Q: The target is a DUF1330 domain-containing protein from Actinomycetes: MNIDEREALVLCCLLWAAPGHADDLSDYEDRVLSLLGDHDGAVVHRAIADGEDGRPNEVQIYRFGSRDALESYLSDPRRTAMSEERDRVIARTQLFPIRLTSGGGAS

The starting nanobody, numbered sequentially along its chain, is: EVQLVESGGGLVQAGGSLRLSCAASGFLFLIMDFGWYRQAPGKQRVVVASIHVFGSTYYPDSVKGRFTISRDNAKNTVYLQMNSLKPEDTAVYYCAKLLDHSINEVDHWGQGTQVTVSS

A model of the two together, with the target as the first chain:
Amino acid sequence: MNIDEREALVLCCLLWAAPGHADDLSDYEDRVLSLLGDHDGAVVHRAIADGEDGRPNEVQIYRFGSRDALESYLSDPRRTAMSEERDRVIARTQLFPIRLTSGGGAS
Amino acid sequence: EVQLVESGGGLVQAGGSLRLSCAASGFLFLIMDFGWYRQAPGKQRVVVASIHVFGSTYYPDSVKGRFTISRDNAKNTVYLQMNSLKPEDTAVYYCAKLLDHSINEVDHWGQGTQVTVSS
Repeated sequence: MNIDEREALVLCCLLWAAPGHADDLSDYEDRVLSLLGDHDGAVVHRAIADGEDGRPNEVQIYRFGSRDALESYLSDPRRTAMSEERDRVIARTQLFPIRLTSGGGAS
Repeated sequence: EVQLVESGGGLVQAGGSLRLSCAASGFLFLIMDFGWYRQAPGKQRVVVASIHVFGSTYYPDSVKGRFTISRDNAKNTVYLQMNSLKPEDTAVYYCAKLLDHSINEVDHWGQGTQVTVSS
């Protein structure tokens, strides 16, 4: 996947809570997602699931205005300062680029 | 296609240092986890360092304090700085793109670079 550093990015994130931590995962995610606006980013959708049969507890779709914006978010000290909590409440993550479509839109 | 190309291996005397590089292409480097693994002759391939997209690192006790993994997102490159090298560090070193941020399952391997530490 080739990403131009000025091109808008859309990412899908799948999150699996550590056993017994589904609400803690959501609380943690509330706080880290609140930082997106400082980095030209926004939540497009955030979906909560039951986590059964190996499915994630959350599916999140974000967009960033550029690759530089995404890198800025990933390196934000406020987000990295919560890394011990992240490791405790989140058992698994997958993060990958996607393209959104609509009845008349393009990505 | 995913490509991982290691470089920087060679022969070094015990107590010396080497820096390995892994040039990556074919995927969005910025959002991936990486690891360095090594395999001595007749032994299993084992992890010696990993780095998470969010900055966390892991080292087994055998190399902790001597080895440092790092990443340069602008150059799509992962590094392994190896200091205070010992003859038992002799192995082929492999860069790995990890399948999952939470588990050390390897998605792709590099071809490897030989490191030989002489006594």

A: All structures and outcomes here are computed predictions, not laboratory measurements.

Q: The first trial changes the binder's Leu30 to Asp in CDR1 and Phe54 to Leu in CDR2. What happens?

A: Leu30 rests on the target's helical Leu70, Glu71 and Leu74, and Phe54 on its Leu74, Arg79 and Arg86. Predicted affinity decreases sharply, and no reliable pose emerges. A carboxylate probably suits neither the target's leucines nor its Glu71, though the edits aren't tested separately here.

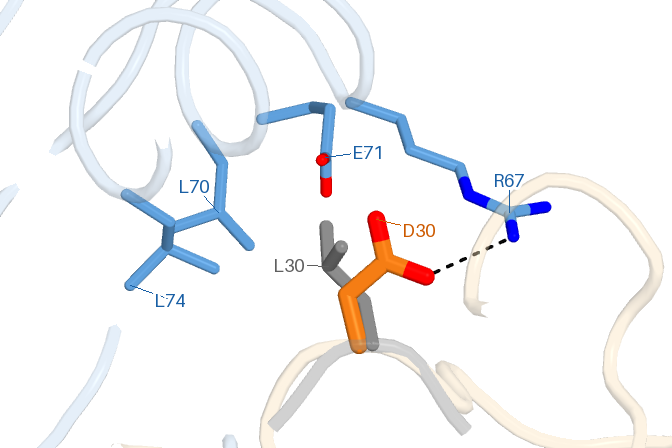
Leu30 to Asp near target Leu70, Glu71 and Leu74, with the old side chain gray, the new one orange and target residues blue. The close-ups each come from a single predicted structure, whose polar contacts are dashed; a bond that most other predictions lack is treated as absent in the text.

Q: What about Leu30 to Glu, with Asp100 to His in CDR3?

A: Leu30 lies against that same helix, while Asp100 forms a salt bridge with target Arg92. This variant is expected to be a much weaker binder. Its placement is uncertain, but charging a hydrophobic contact and removing an ion pair could both cost.

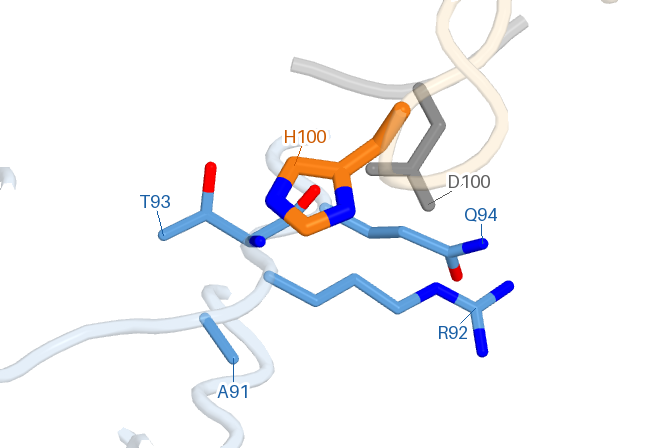
Asp100 to His, overlaid on the earlier pose, near target Arg92 and Thr93.

Q: And Ile31 to Leu with Asp100 to Thr?

A: Ile31, in CDR1, touches the target's strand residues Leu95 and Phe96, and Asp100 pairs with its Arg92. The edits are predicted to impair binding. Without a dependable structure, altered shape at 31 and lost charge at 100 remain only possible causes.

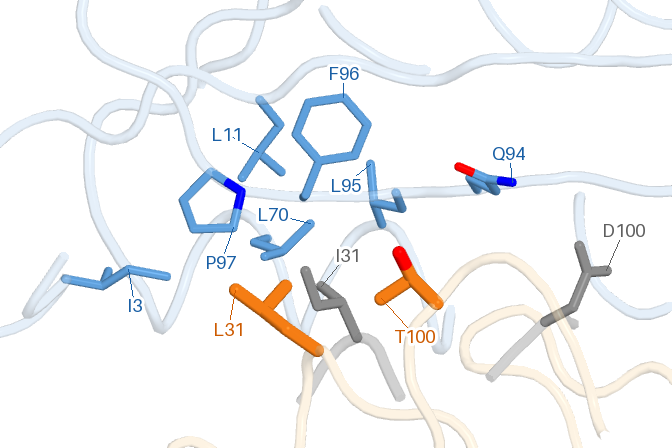
Ile31 to Leu and Asp100 to Thr, with target Gln94, Leu95 and Phe96.

Q: How does Phe54 to Leu fare alongside Ser56 to Gly?

A: Phe54 contacts target Leu74, Arg79 and Arg86, and Ser56 hydrogen-bonds to that last arginine. Predicted affinity increases, and this becomes the working design. Leu54 keeps target Leu74 and Arg79, Gly56 has no lasting partner, and binder Ser102 loses its bond to the backbone of target Arg92. These losses don't explain the gain.

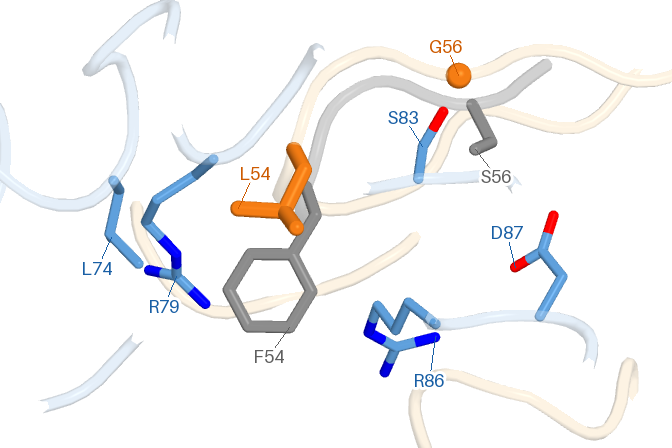
Phe54 to Leu and Ser56 to Gly beside target Leu74, Arg79 and Arg86.

Q: What follows from His52 to Glu and Ser102 to Leu?

A: His52, in CDR2, grazes target Arg86, and Ser102, in CDR3, leans on target Arg92. The pair is expected to hurt. Glu52 gains a salt bridge to target Arg86 and a hydrogen bond to Thr93, and Leu102 stays against the target's Arg92. But the binder shifts, gaining some contacts while Ile31 leaves target Phe96 and Leu54 leaves target Leu74. That rearrangement may outweigh the new bonds.

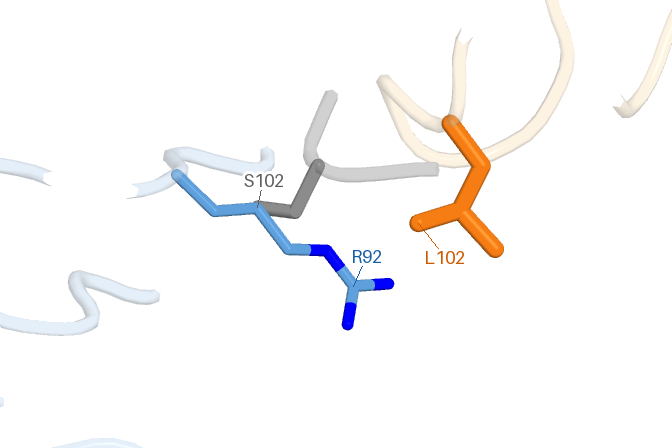
Ser102 to Leu at target Arg92, with the earlier binder overlaid on the new pose.

Q: Suppose the edits are Ile31 to Leu and Leu54 to Ile?

A: Ile31 meets the target's Leu95 and Phe96, and Leu54 its Leu74 and Arg79. Predicted affinity decreases greatly, with no trustworthy pose. Both edits preserve size and hydrophobicity, which suggests that side-chain branching matters at one or both sites.

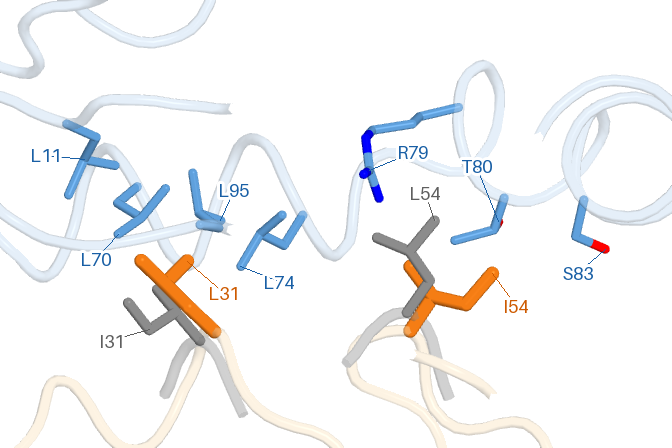
Ile31 to Leu and Leu54 to Ile among target Leu74, Arg79 and Leu95.

Q: What does Ile31 to Val do alone?

A: Ile31 still sits on target Leu95 and Phe96. Shortening it is expected to hurt badly, and the complex cannot be modelled with confidence. In this working design, the extra carbon may be needed to reach the strand.

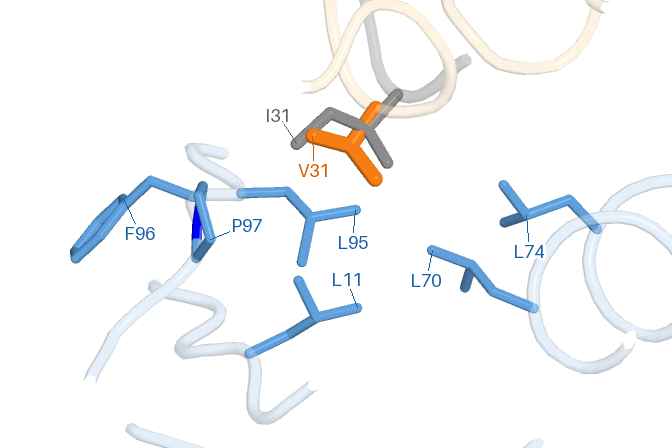
Ile31 to Val near target Leu11, Leu95 and Phe96.

Q: And Ile31 to Trp with Val53 to Asp?

A: Ile31 has those same strand contacts, and Val53, in CDR2, touches target Leu74. The result is expected to be a far weaker binder. No clear pose supports an explanation, but tryptophan may crowd the strand, and aspartate would put a charge beside a leucine.

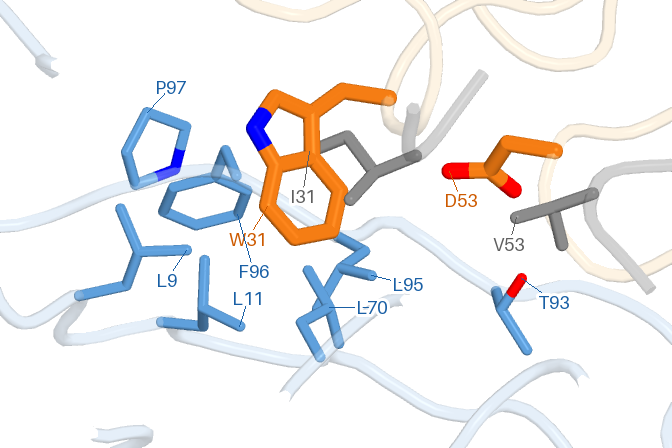
Ile31 to Trp and Val53 to Asp, with target Leu11, Leu70, Leu95 and Phe96.

Q: What about just Val53 to Ala?

A: Val53 lies against target Leu74, and trimming it is predicted to impair binding. Ala53 only brushes target Leu74 and Arg79, and the pose moves. Among other changes, Leu54 gains a backbone hydrogen bond to target Arg79 but loses target Leu74. Looser packing on that leucine plausibly explains the drop in this setting.

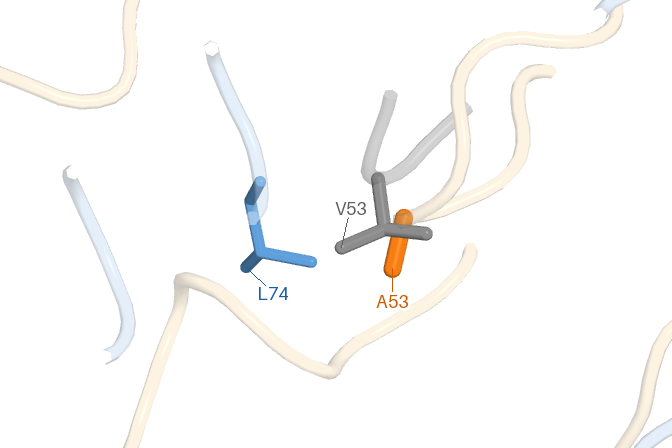
Val53 to Ala beside target Leu74.

Q: The next trial combines Leu54 to Phe, Ile103 to Ser and Asn104 to Gly. How does it fare?

A: Leu54 touches target Leu74 and Arg79. In CDR3, Ile103 touches target Arg92, while Asn104 has no regular partner. Predicted affinity increases, and all three edits carry forward. Phe54 spans the target's helical Leu74 and Arg86 and its strand residues Thr93 and Leu95, with a backbone hydrogen bond to its Arg79. Ser103 and Gly104 make no stable contact. Ile31 adds target Leu11 and Pro97, though His101 loses target Thr93. The ring's broad reach likely contributes, but its effect isn't isolated.

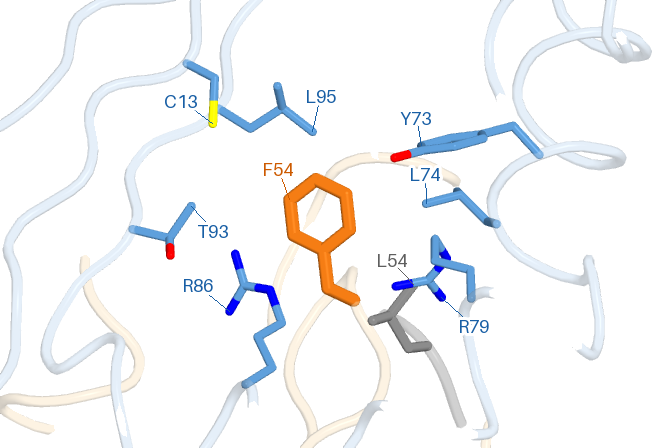
Leu54 to Phe among target Leu74, Arg79, Arg86, Thr93 and Leu95.

Q: What of His52 to Asn, Val53 to Lys and Asp100 to Gln?

A: His52 now contacts target Thr93, Val53 contacts target Leu95, and Asp100 pairs with target Arg92. Predicted affinity is essentially unchanged, so the working design stays. Asn52 skims target Arg86, and Lys53 lies along target Leu74 and Leu95. Gln100 rests on the target's Arg92 and hydrogen-bonds to its backbone at Ala91 and Thr93, perhaps making up for the salt bridge.

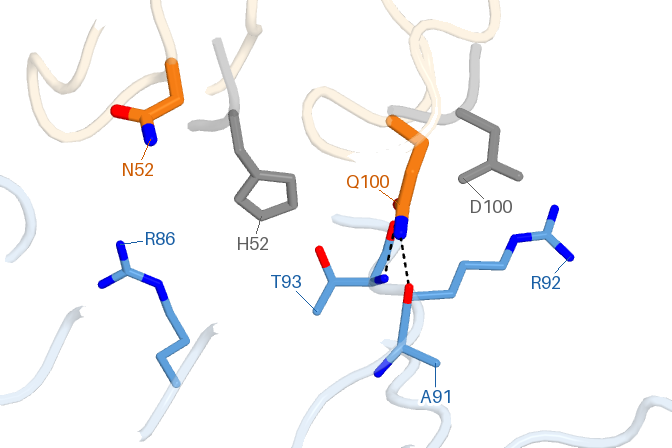
Asp100 to Gln and His52 to Asn near target Arg86, Ala91, Arg92 and Thr93.

Q: And Val53 to Pro, Phe54 to Met and Gly56 to Pro?

A: Val53 touches target Leu95, Phe54 bridges the helices and strand, and Gly56 grazes target Asp87. This set is predicted to impair binding severely, and its pose is unresolved. Two prolines may distort CDR2, and methionine lacks the ring's flat surface.

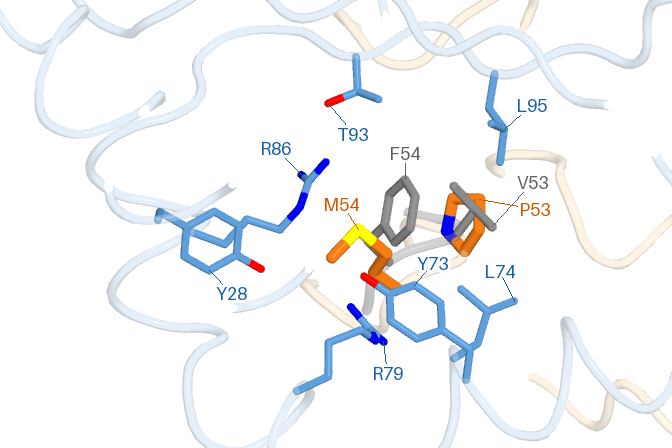
Phe54 to Met and Val53 to Pro, overlaid on the earlier pose, near target Leu74, Arg86 and Leu95.

Q: What does His52 to Leu do by itself?

A: His52 rests on target Thr93. The edit is expected to help and joins the working design. Leu52 has no persistent target contact, but binder Tyr58, Asn73 and Ser102 gain hydrogen bonds to target Asp87, Glu71 and the Ala91 backbone, respectively, while Val53 and Ser102 lose some packing. The benefit seems indirect, perhaps through how CDR2 settles.

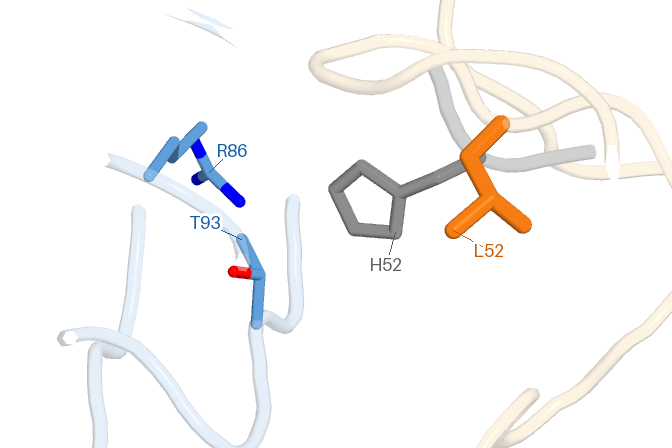
His52 to Leu near target Arg86 and Thr93.

Q: How about Ile31 to Val together with Met32 to Ala?

A: Ile31 now touches target Leu11, Leu95, Phe96 and Pro97, and Met32 just reaches that Leu95. The variant is expected to be a stronger binder, and both edits are kept. Val31 holds target Leu11 and Leu95, Ala32 has no steady partner, and binder Leu28 gains target Pro97. Since valine alone is expected to hurt in the earlier design, its acceptance here probably depends on Ala32 or the intervening edits.

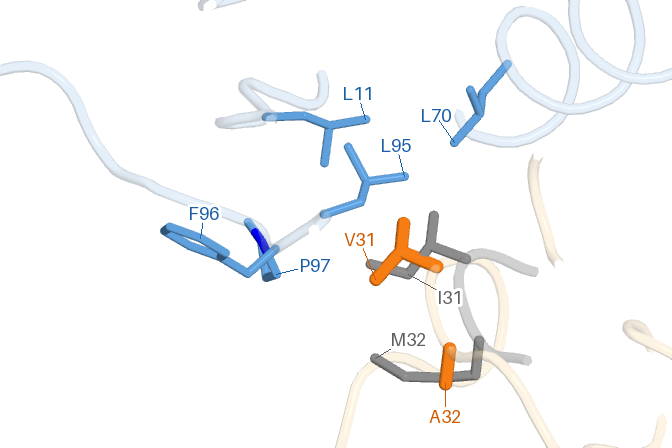
Ile31 to Val and Met32 to Ala by target Leu11, Leu95 and Pro97.

Q: What happens with Val31 to Phe, Phe54 to Glu and Asp100 to Glu?

A: Val31 contacts target Leu11 and Leu95, Phe54 nestles among target Cys13, Leu74, Arg86, Thr93 and Leu95, and Asp100 pairs with target Arg92. Predicted affinity decreases steeply, leaving no reliable pose. Burying a charge in place of the ring is a likely cost, as is crowding at 31.

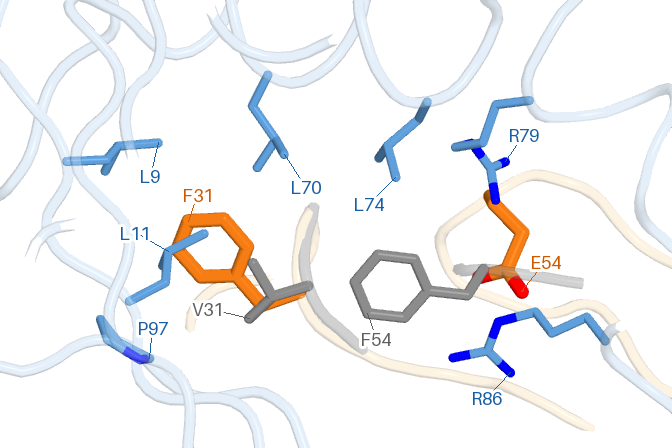
Phe54 to Glu and Val31 to Phe, overlaid on the earlier pose, near target Leu11, Leu74 and Arg86.

Q: And Val53 to Ala with Gly56 to Ser?

A: Val53 touches target Leu74, while Gly56 has no consistent contact. Together the edits are predicted to improve binding, and they carry forward. Ala53 only skims target Leu74 and Leu95. Ser56 hydrogen-bonds to target Asp87, which binder Tyr58 releases. In CDR3, the Leu99 backbone bonds to target Gln94, and His101 engages target Arg92 and Thr93. These gains may offset a trim that is unfavorable alone in the earlier design.

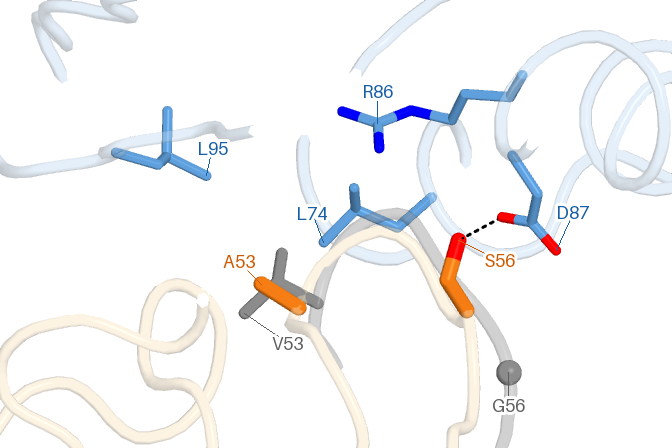
Val53 to Ala and Gly56 to Ser beside target Leu74, Asp87 and Leu95.

Q: What about Leu99 to Lys and His101 to Phe?

A: Leu99 makes that backbone bond to target Gln94, and His101 leans on the target's Arg92 while hydrogen-bonding to its Thr93 backbone. A weaker binder is expected. Neither new residue keeps a firm contact. Phenylalanine cannot make histidine's hydrogen bond, and lysine may be unwelcome near target Arg92, so either could contribute.

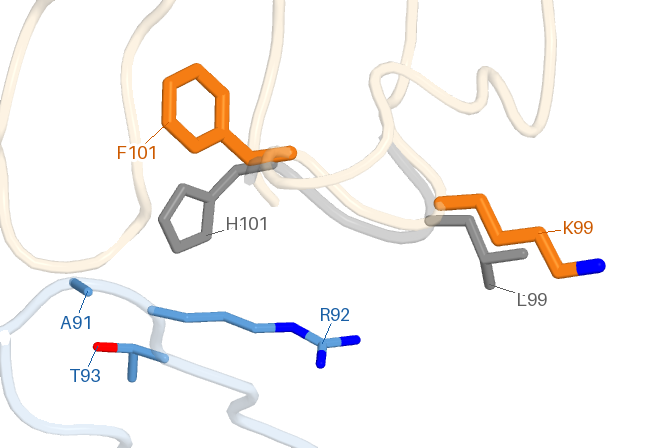
His101 to Phe and Leu99 to Lys near target Ala91, Arg92 and Thr93.

Q: And Ser56 to Lys?

A: Ser56 hydrogen-bonds to target Asp87. Replacing it is expected to hurt greatly. Lys56 lies against that aspartate without forming a salt bridge, and binder Leu99 and His101 lose their hold on the target's strand. The long side chain may unseat the binder, or be repelled by the neighboring target Arg86.

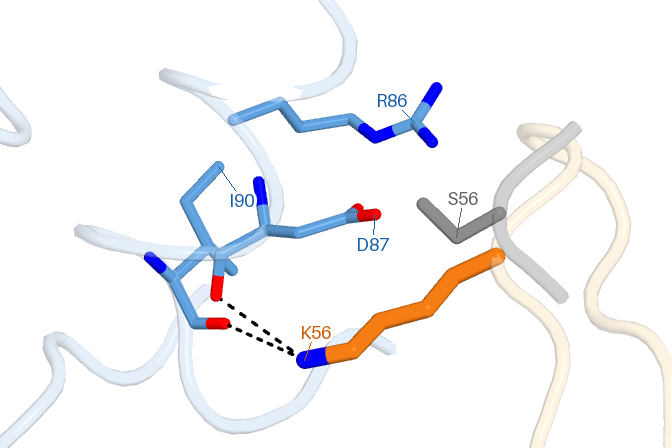
Ser56 to Lys beside target Arg86, Asp87 and Ile90.

Q: Which design ranks highest overall?

A: The working design from the trial pairing Val53 to Ala with Gly56 to Ser does. It has a confidently modelled interface and is expected to be a much stronger binder than the start, from which it differs by Val31, Ala32, Leu52, Ala53, Ser103 and Gly104. Its sequence is: EVQLVESGGGLVQAGGSLRLSCAASGFLFLVADFGWYRQAPGKQRVVVASILAFGSTYYPDSVKGRFTISRDNAKNTVYLQMNSLKPEDTAVYYCAKLLDHSSGEVDHWGQGTQVTVSS

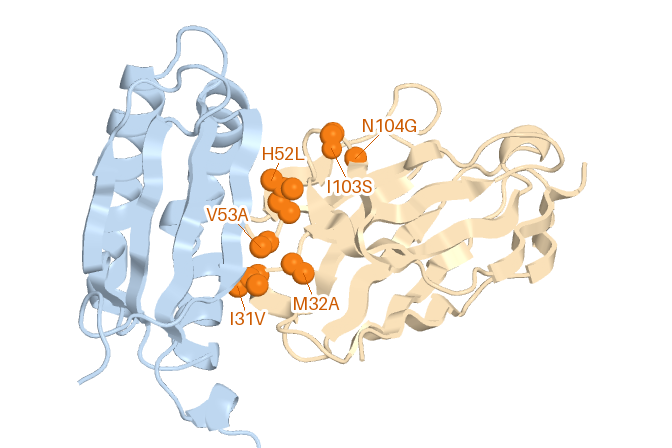
The whole final complex, with the target pale blue, the binder pale orange and side chains that differ from the start as orange spheres.

Q: What does this target want from a binder?

A: The predictions favor a hydrophobic center with polar contacts around it. In CDR1, Leu28 covers target Leu9, Arg67 and Pro97, Leu30 lies on the target helix at Arg67, Leu70 and Glu71, and position 31 meets target Leu11 and Leu95. That site suits a beta-branched residue, isoleucine or valine depending on its surroundings. In CDR2, Phe54 spans the helices and strands, although leucine serves in one setting. Leucine is favored over histidine at 52, and a small serine at 56 reaches target Asp87.

In CDR3, the predictions favor polar side chains at 100 to 102 around target Arg92 and Thr93, with aspartate or possibly glutamine at 100. They disfavor lysine at 56 and, on evidence from combined edits only, acids at 30, 53 or 54, leucine or aromatics at 31, and prolines in CDR2. Trimming 31 or 53 needs judging in context, because the same edit appears in both higher- and lower-ranked variants.